# Side-chain requirements of a minibinder against a HigA-family antidote protein

A site that places acidic residues beside hydrophobic ones poses a twofold chemical problem: a binder must cover the nonpolar surface without burying charges that lack partners. Here that site belongs to a HigA-family addiction module antidote protein from Azospirillaceae, and the binder has 82 residues. All structures and binding outcomes are predictions from a model, not measurements.

Target sequence: MIIRREELEAVHPNLSDIVDATAAPFAPIHPGEILREEFLEPKGISAYRLAKDIGVPLTRITAILEGKRAITADTALRLSRYFRMSEGFWANLQAHHDIEVAKRALGDRLDTEVKALEAA

Starting binder: MLTAEEFGKLFLKEMKKNKPKNLREFFEELAKKYRVEEKSRIFIRADGKLFILQVLPDGEIKLDVFDSGDKDPPTITVRELN

This is the structural model for those sequences.
């Protein structure tokens, strides 16, 4: 939740609690950001050219780049092949992102709701 | 105080020089010693790996490392986020 300070002060007298509740030091990094900034932009490759070259719909690529769509295994393999990278690279980035998002959503609930299995 | 670019270059240089066994501890010490000017996100591709460095001016850090397998020349891409 992101609220302008001026608007918040009009309806809530204690801003520090709300700011602290909404602030996270490091947002999860979507793989689409890495694809855009580390591979497409430096190499001068458009979303259209990428979609054509790896054989996927343009709308899939644009949604990935906007952070609105996950990189599925099929797309991950195509990207790794295209950029001559490790087969698992893009899938691992996606899994890491998904874990980071889930950790933020769970907060302390993971520890309070799930007991670790005791050694047999 | 360093810019994101200066910090990224420093990290890569010191990592190659010292070859630390514990990258997280190494990055933590480096971030506290050489503080960045602003919240920064730094992507370093080198030696078939992607290093994602995120650092706050107070020295709080997050390091993620992925095997990329690419043979591209080393690159540093930086962003100061605030």
């Amino acid at each position: 939740m992101i609220i302008r300070r001026e608007e918040l002060e009009a309806v809530h007298p204690n801003l520090s609690d709300i700011v602290d509740a909404t602030a996270a030091p490091f947002a999860p990094i979507h793989p689409g950001e890495i694809l855009r900034e580390e591979f497409l932009e430096p190499k001068g490759i458009s979303a259209y050219r990428l979609a054509k070259d790896i054989g996927v719909p343009l709308t899939r690529i644009t949604a990935i780049l906007e952070g609105k769509r996950a990189i599925t295994a099929d797309t991950a393999l195509r990207l790794s092949r295209y950029f001559r990278m490790s087969e698992g690279f893009w899938a691992n980035l996606q899994a890491h992102h998904d874990i980071e998002v889930a950790k933020r959503a769970l907060g302390d609930r993971l520890d309070t709701e799930v007991k670790a299995l005791e050694a047999a | 105080m360093l810019t994101a670019e200066e910090f990224g270059k420093l990290f890569l240089k010191e990592m190659k020089k010292n070859k630390p066994k514990n990258l997280r501890e190494f990055f933590e010490e480096l971030a506290k010693k050489y503080r960045v000017e602003e919240k920064s996100r730094i992507f370093i591709r080198a030696d078939g790996k992607l290093f994602i460095l995120q650092v706050l001016p107070d020295g709080e850090i997050k390091l993620d490392v992925f095997d990329s397998g690419d043979k591209d020349p080393p690159t540093i891409t930086v962003r100061e986020l605030n």

The binder presents four strands and their loops to the target's helices and loops. Each step mutates the parent sequence, meaning the best design so far. Mutated residues belong to the binder, and the partners they touch belong to the target.

## Step 1: F43Y and E60K

Phe43, on strand 1, packs against Ile29, Ile34 and Glu38, and Glu60, on strand 3, against Phe26. For F43Y with E60K, the model expects binding to fall. Tyr43 hydrogen-bonds to Glu33 but leaves Ile29, while Lys60 has no stable partner. The lost packing may matter, although the two mutations cannot be separated.

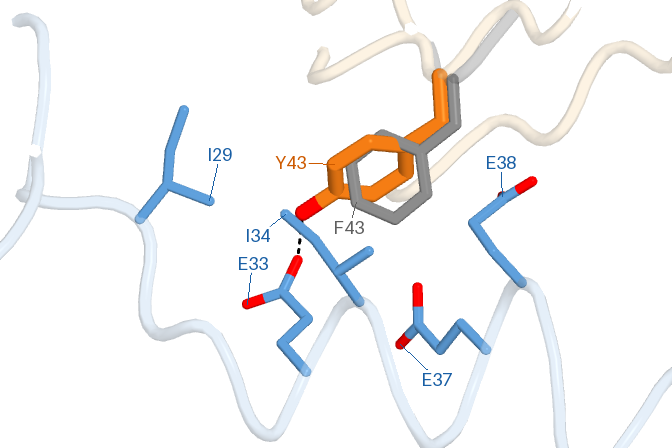
F43Y near target Ile29, Glu33, Ile34 and Glu38, with the old side chain gray, the new one orange and target residues blue. Here and below, any dashes link polar atoms that lie close in one sampled model; only those that persist from model to model count as bonds in the text.

## Step 2: F66L

Phe66, on strand 3, lies against Phe89, Asn92, Leu93 and His96. Predicted binding of the F66L variant shows a large loss relative to the parent sequence. Leucine misses His96 and the binder shifts, suggesting that this helical patch needs the breadth of a ring.

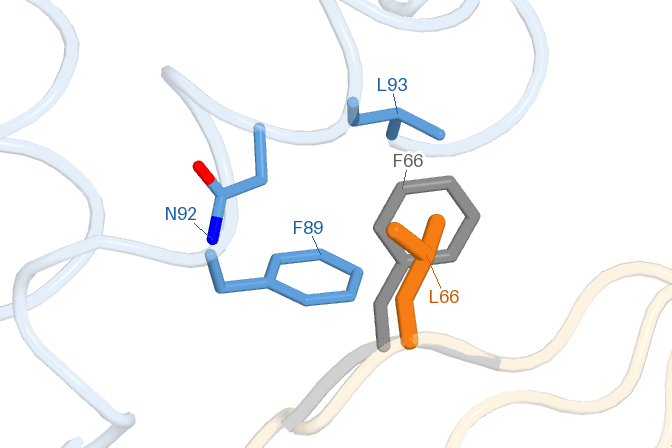
F66L with target Phe89, Asn92 and Leu93, the old binder superposed on the new pose.

## Step 3: R41W and S68N

Arg41, on strand 1, packs on Ile29 and forms a salt bridge with Glu33; loop residue Ser68 hydrogen-bonds to Ser86 and touches Phe89. The R41W/S68N variant is predicted to associate far less readily. No reliable pose emerges. Removing the charge that pairs with Glu33 is one plausible cause.

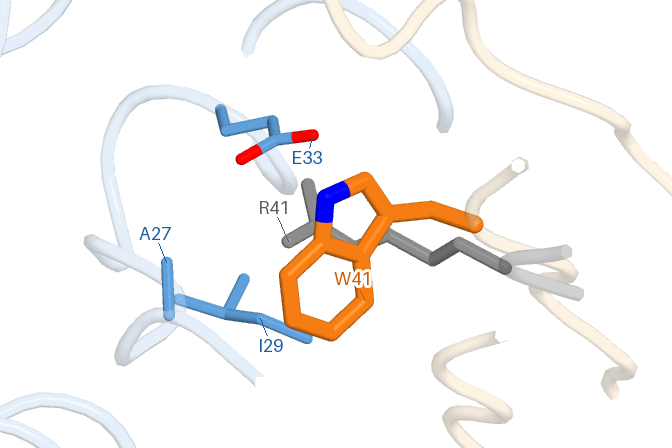
R41W superposed on the earlier pose, near target Ala27, Ile29 and Glu33.

## Step 4: S68V and R79K

Ser68 bonds to Ser86, while Arg79, on strand 4, pairs with Glu33 and Glu37. With S68V and R79K, modelled affinity decreases. Val68 keeps the backbone bonds and adds Met85, and Lys79 keeps both salt bridges. The cost may lie elsewhere, as binder Arg45 loses its salt bridge to target Glu38 and binder Gly69 its bond to target Ser86.

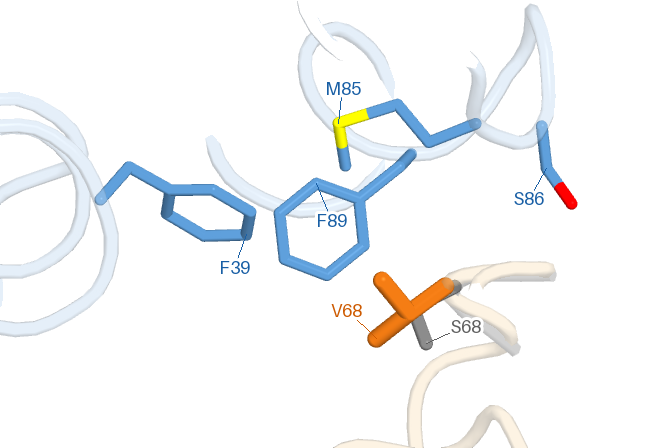
S68V among target Phe39, Met85, Ser86 and Phe89.

## Step 5: I52D and L56Q

On strand 2, Ile52 packs on Ile29 and Leu56 on Phe26. The computed verdict on I52D with L56Q is a heavy loss. The pose moves, and Gln56 still reaches Phe26, but Asp52 finds no lasting contact. A carboxylate is probably a poor neighbour for the nonpolar Ile29.

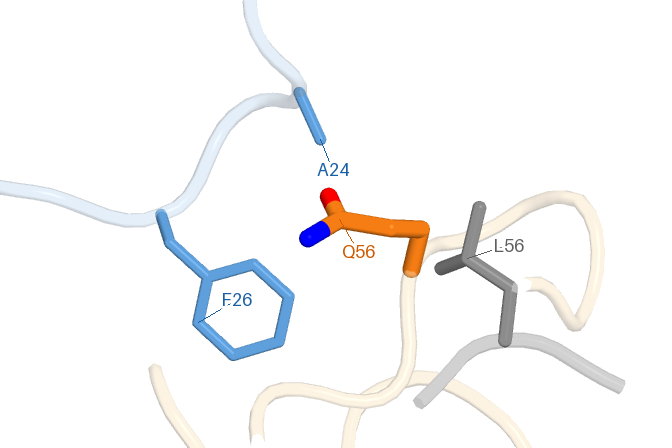
L56Q beside target Ala24 and Phe26, the old binder superposed on the new pose.

## Step 6: R41L

Arg41, the partner of Ile29 and Glu33, now changes alone. For R41L, the model expects binding to drop sharply. It cannot place the binder with confidence. Leucine offers hydrophobic surface without arginine's charge or reach, so packing alone appears insufficient here.

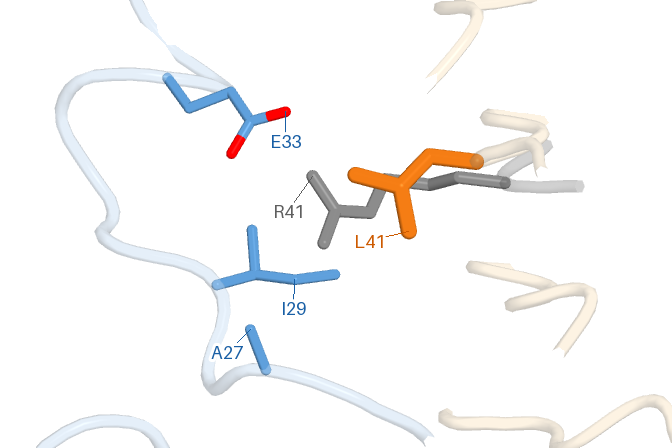
R41L superposed on the earlier pose, near target Ala27, Ile29 and Glu33.

## Step 7: D70I

Asp70, in a loop, only grazes Arg84 and Met85. For D70I, the predicted result is a large loss of binding. Ile70 packs on Met85, but the binder moves and sheds packing on target Phe26, Ile29 and Ile34. Aspartate may shape the loop or favorably offset the charge of Arg84.

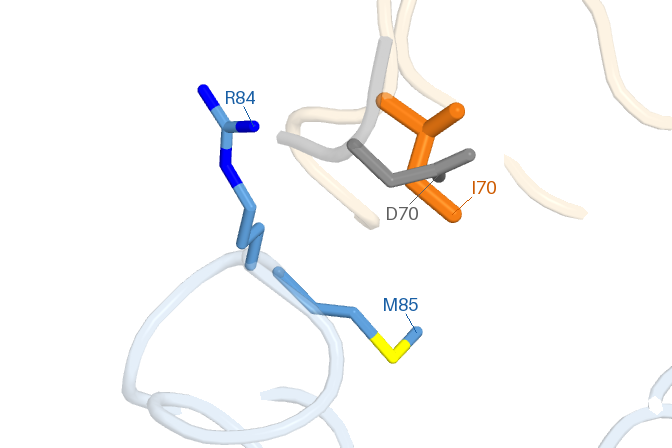
D70I beside target Arg84 and Met85.

## Step 8: F66L and S68F

Phe66 and Ser68 both touch Phe89, and Ser68 also bonds to Ser86. In the model, F66L/S68F associates much less readily than the parent sequence. Its pose is uncertain. A ring at position 68 evidently does not make up for the one removed at 66.

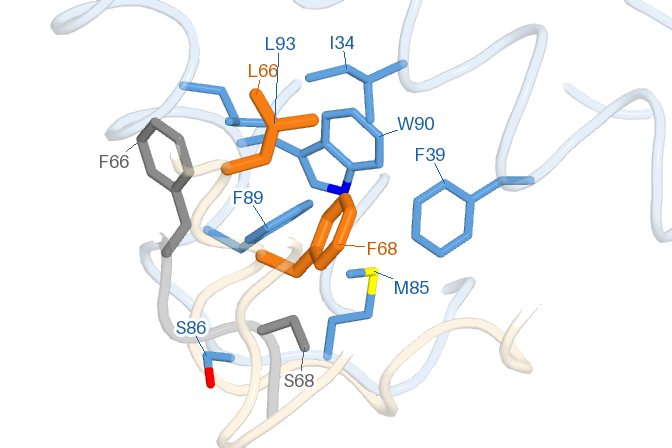
F66L and S68F superposed on the earlier pose, near target Met85, Ser86, Phe89 and Leu93.

## Step 9: E60K and I61G

On strand 3, Glu60 packs on Phe26, which Ile61 scarcely reaches. With E60K and I61G, predicted affinity increases, and this variant becomes the parent sequence. Neither new residue holds a steady contact, but binder Leu56 gains target Pro25 and binder Asp67 bonds to target Ser86. The benefit seems indirect and cannot be assigned to either mutation.

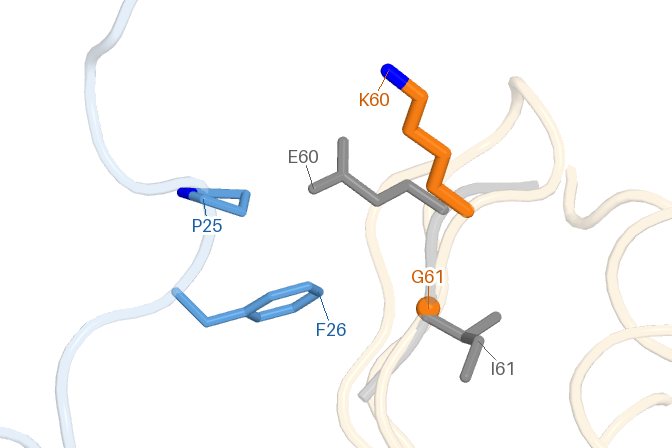
E60K and I61G near target Pro25 and Phe26.

## Step 10: S40Y and D70K

Ser40, on strand 1, brushes Phe26, as Asp70 does Arg84 and Met85. The model's verdict on S40Y with D70K is a large loss. Tyr40 finds no stable partner; Lys70 bonds to the Phe83 backbone and packs on Met85. The pose shifts and binder Arg45 loses its salt bridge, so the new contacts may again come at the expense of the wider interface.

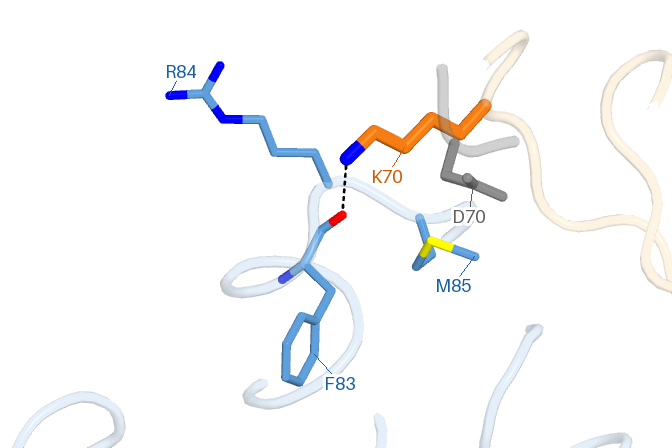
D70K with target Phe83, Arg84 and Met85.

## Step 11: S40W and R45K

Ser40 lies at the margin of Phe26, whereas Arg45, also on strand 1, packs on Phe39 and engages both the charge and backbone of Glu38. For S40W with R45K, the model expects binding to hold roughly level, and the parent sequence stays. Despite a shifted pose, Lys45 reproduces these interactions, suggesting that either long cation can serve. Trp40 makes no persistent contact.

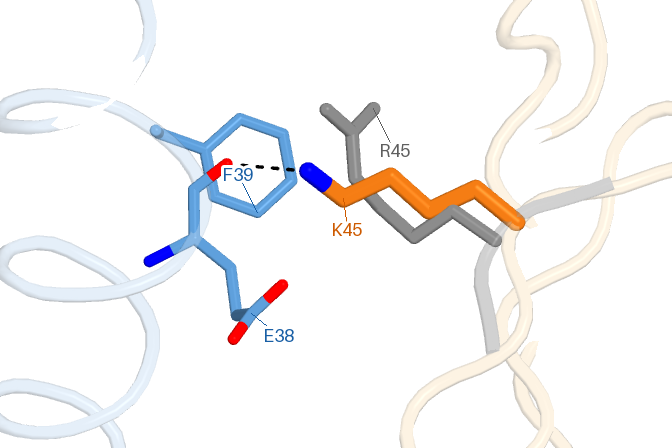
R45K with target Glu38 and Phe39.

## Step 12: L56A

Leu56 now packs on both Pro25 and Phe26. Computed binding of L56A shows a gain over the parent sequence, and the mutation is carried forward. Alanine hardly touches Phe26, but binder Lys62 now packs there, and binder Arg41 and Phe43 both gain target Glu37. Removing bulk may let the sheet settle against the acidic helix, although some contacts are also lost.

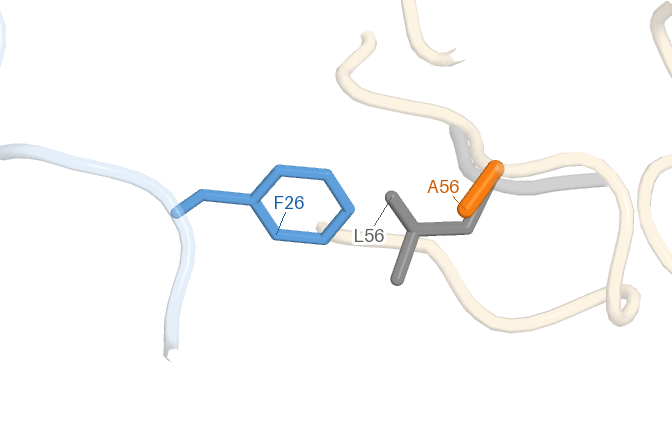
L56A beside target Phe26, the old binder superposed on the new pose.

## Step 13: F43W and G69R

Phe43 contacts Ile29, Ile34, Glu37 and Glu38, while loop residue Gly69 skims Arg84 and Ser86. The F43W/G69R variant is expected to associate far less readily. Trp43 trades Ile29 for Glu33, and Arg69 packs on Ser86. These modest changes do not explain so large a drop; the indole's bulk or a less flexible loop could contribute.

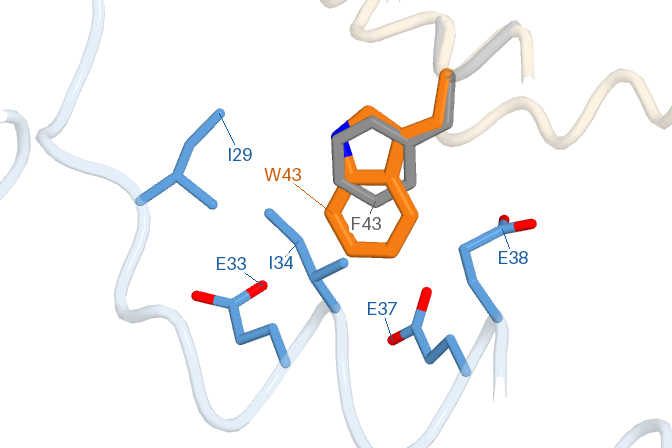
F43W among target Ile29, Glu33, Ile34, Glu37 and Glu38, the old binder superposed on the new pose.

## Step 14: L50E and K60P

Leu50, on strand 2, packs between Ile34 and Phe89, and Lys60 lightly touches Ala23 and Phe26. With L50E and K60P, predicted affinity decreases steeply. The model settles on no dependable arrangement. Glutamate would put charge into a hydrophobic patch, and proline may distort strand 3; either could be responsible.

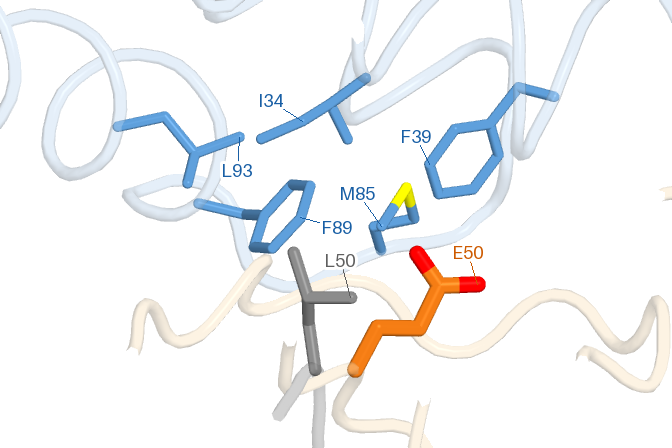
L50E superposed on the earlier pose, near target Ile34, Phe39 and Phe89.

## Step 15: F66V and D70N

Phe66 spans Phe89, Asn92, Leu93 and His96, while Asp70 sits just off Arg84 and Met85. The computed verdict on F66V with D70N is a severe loss. In a shifted pose, Val66 retains only Leu93 and Asn70 packs on Met85. This fits a need for the ring, though losing the aspartate may also count.

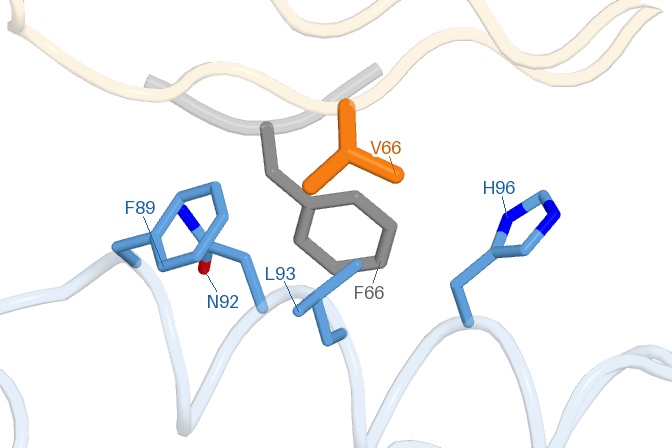
F66V with target Phe89, Asn92, Leu93 and His96.

## Step 16: E37T and F43M

The binder's Glu37, in a loop, has no regular partner; Phe43 touches target Ile29, Ile34, Glu37 and Glu38. For E37T with F43M, the model expects binding to remain about the same, and neither is retained. Thr37 also stays free, while Met43 keeps Ile34 and Glu38. Binder Ile52 regains target Ile29, perhaps compensating for the missing ring.

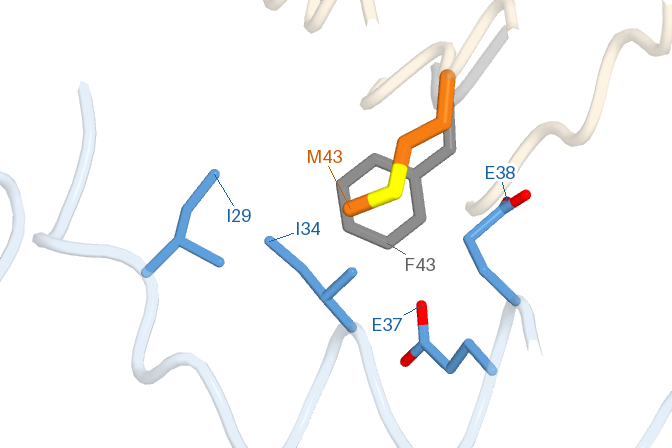
F43M among target Ile29, Ile34, Glu37 and Glu38.

## Step 17: F43Y and A46V

Phe43 lies between the two isoleucines and the acidic helix, while Ala46, on the same strand, makes no sustained contact. For F43Y with A46V, the predicted result is a gain in binding, and both are kept. The pose shifts, and Tyr43 packs on Ile34, Glu37 and Glu38 and hydrogen-bonds to Glu37; Val46 stays off the target. The hydroxyl may help, but in step 1 it bonded to Glu33 in a weaker-scoring design, so any benefit probably depends on context.

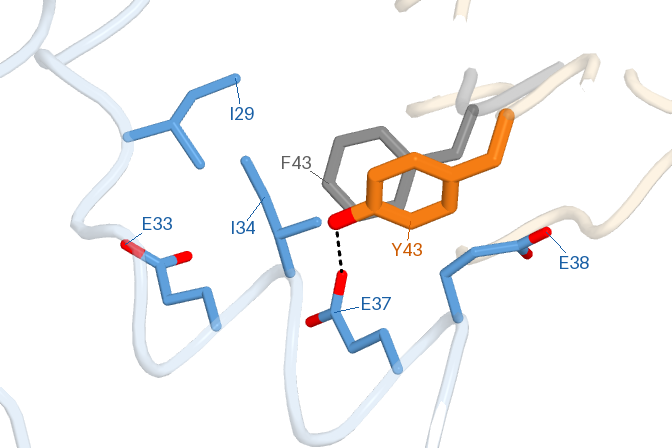
F43Y among target Ile29, Glu33, Ile34, Glu37 and Glu38.

## What the target asks of a binder

The best design carries F43Y, A46V, L56A, E60K and I61G. It has a confidently modelled interface and is predicted to bind far better than the starting sequence.

Final binder: MLTAEEFGKLFLKEMKKNKPKNLREFFEELAKKYRVEEKSRIYIRVDGKLFILQVAPDGKGKLDVFDSGDKDPPTITVRELN

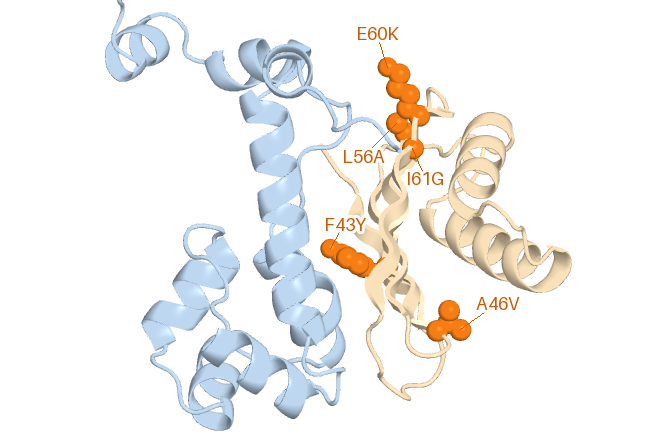
The final complex, with the target pale blue, the binder pale orange and the mutated side chains as orange spheres.

The predictions favor cations facing the target's Glu33, Glu37 and Glu38: arginine at binder position 41, arginine or lysine at 45, and the original arginine at 79. Beside them, position 43 accommodates phenylalanine, methionine or, in the right context, tyrosine.

They also favor hydrophobic cover, with binder Phe66 against target Phe89, Leu93 and His96, and binder Leu50 and Ile52 over target Phe89, Ile29 and Ile34. Near target Phe26, alanine is preferred to leucine at binder position 56. In the loop, binder Ser68 pairs its backbone with target Ser86, and Asp70 is worth keeping despite its few contacts.

The clearest things to avoid are an uncharged residue at 41, a smaller aliphatic one at 66, and replacement of Asp70. Acids at 50 or 52 and tryptophan at 43 also look unfavorable, though each appears only alongside another mutation.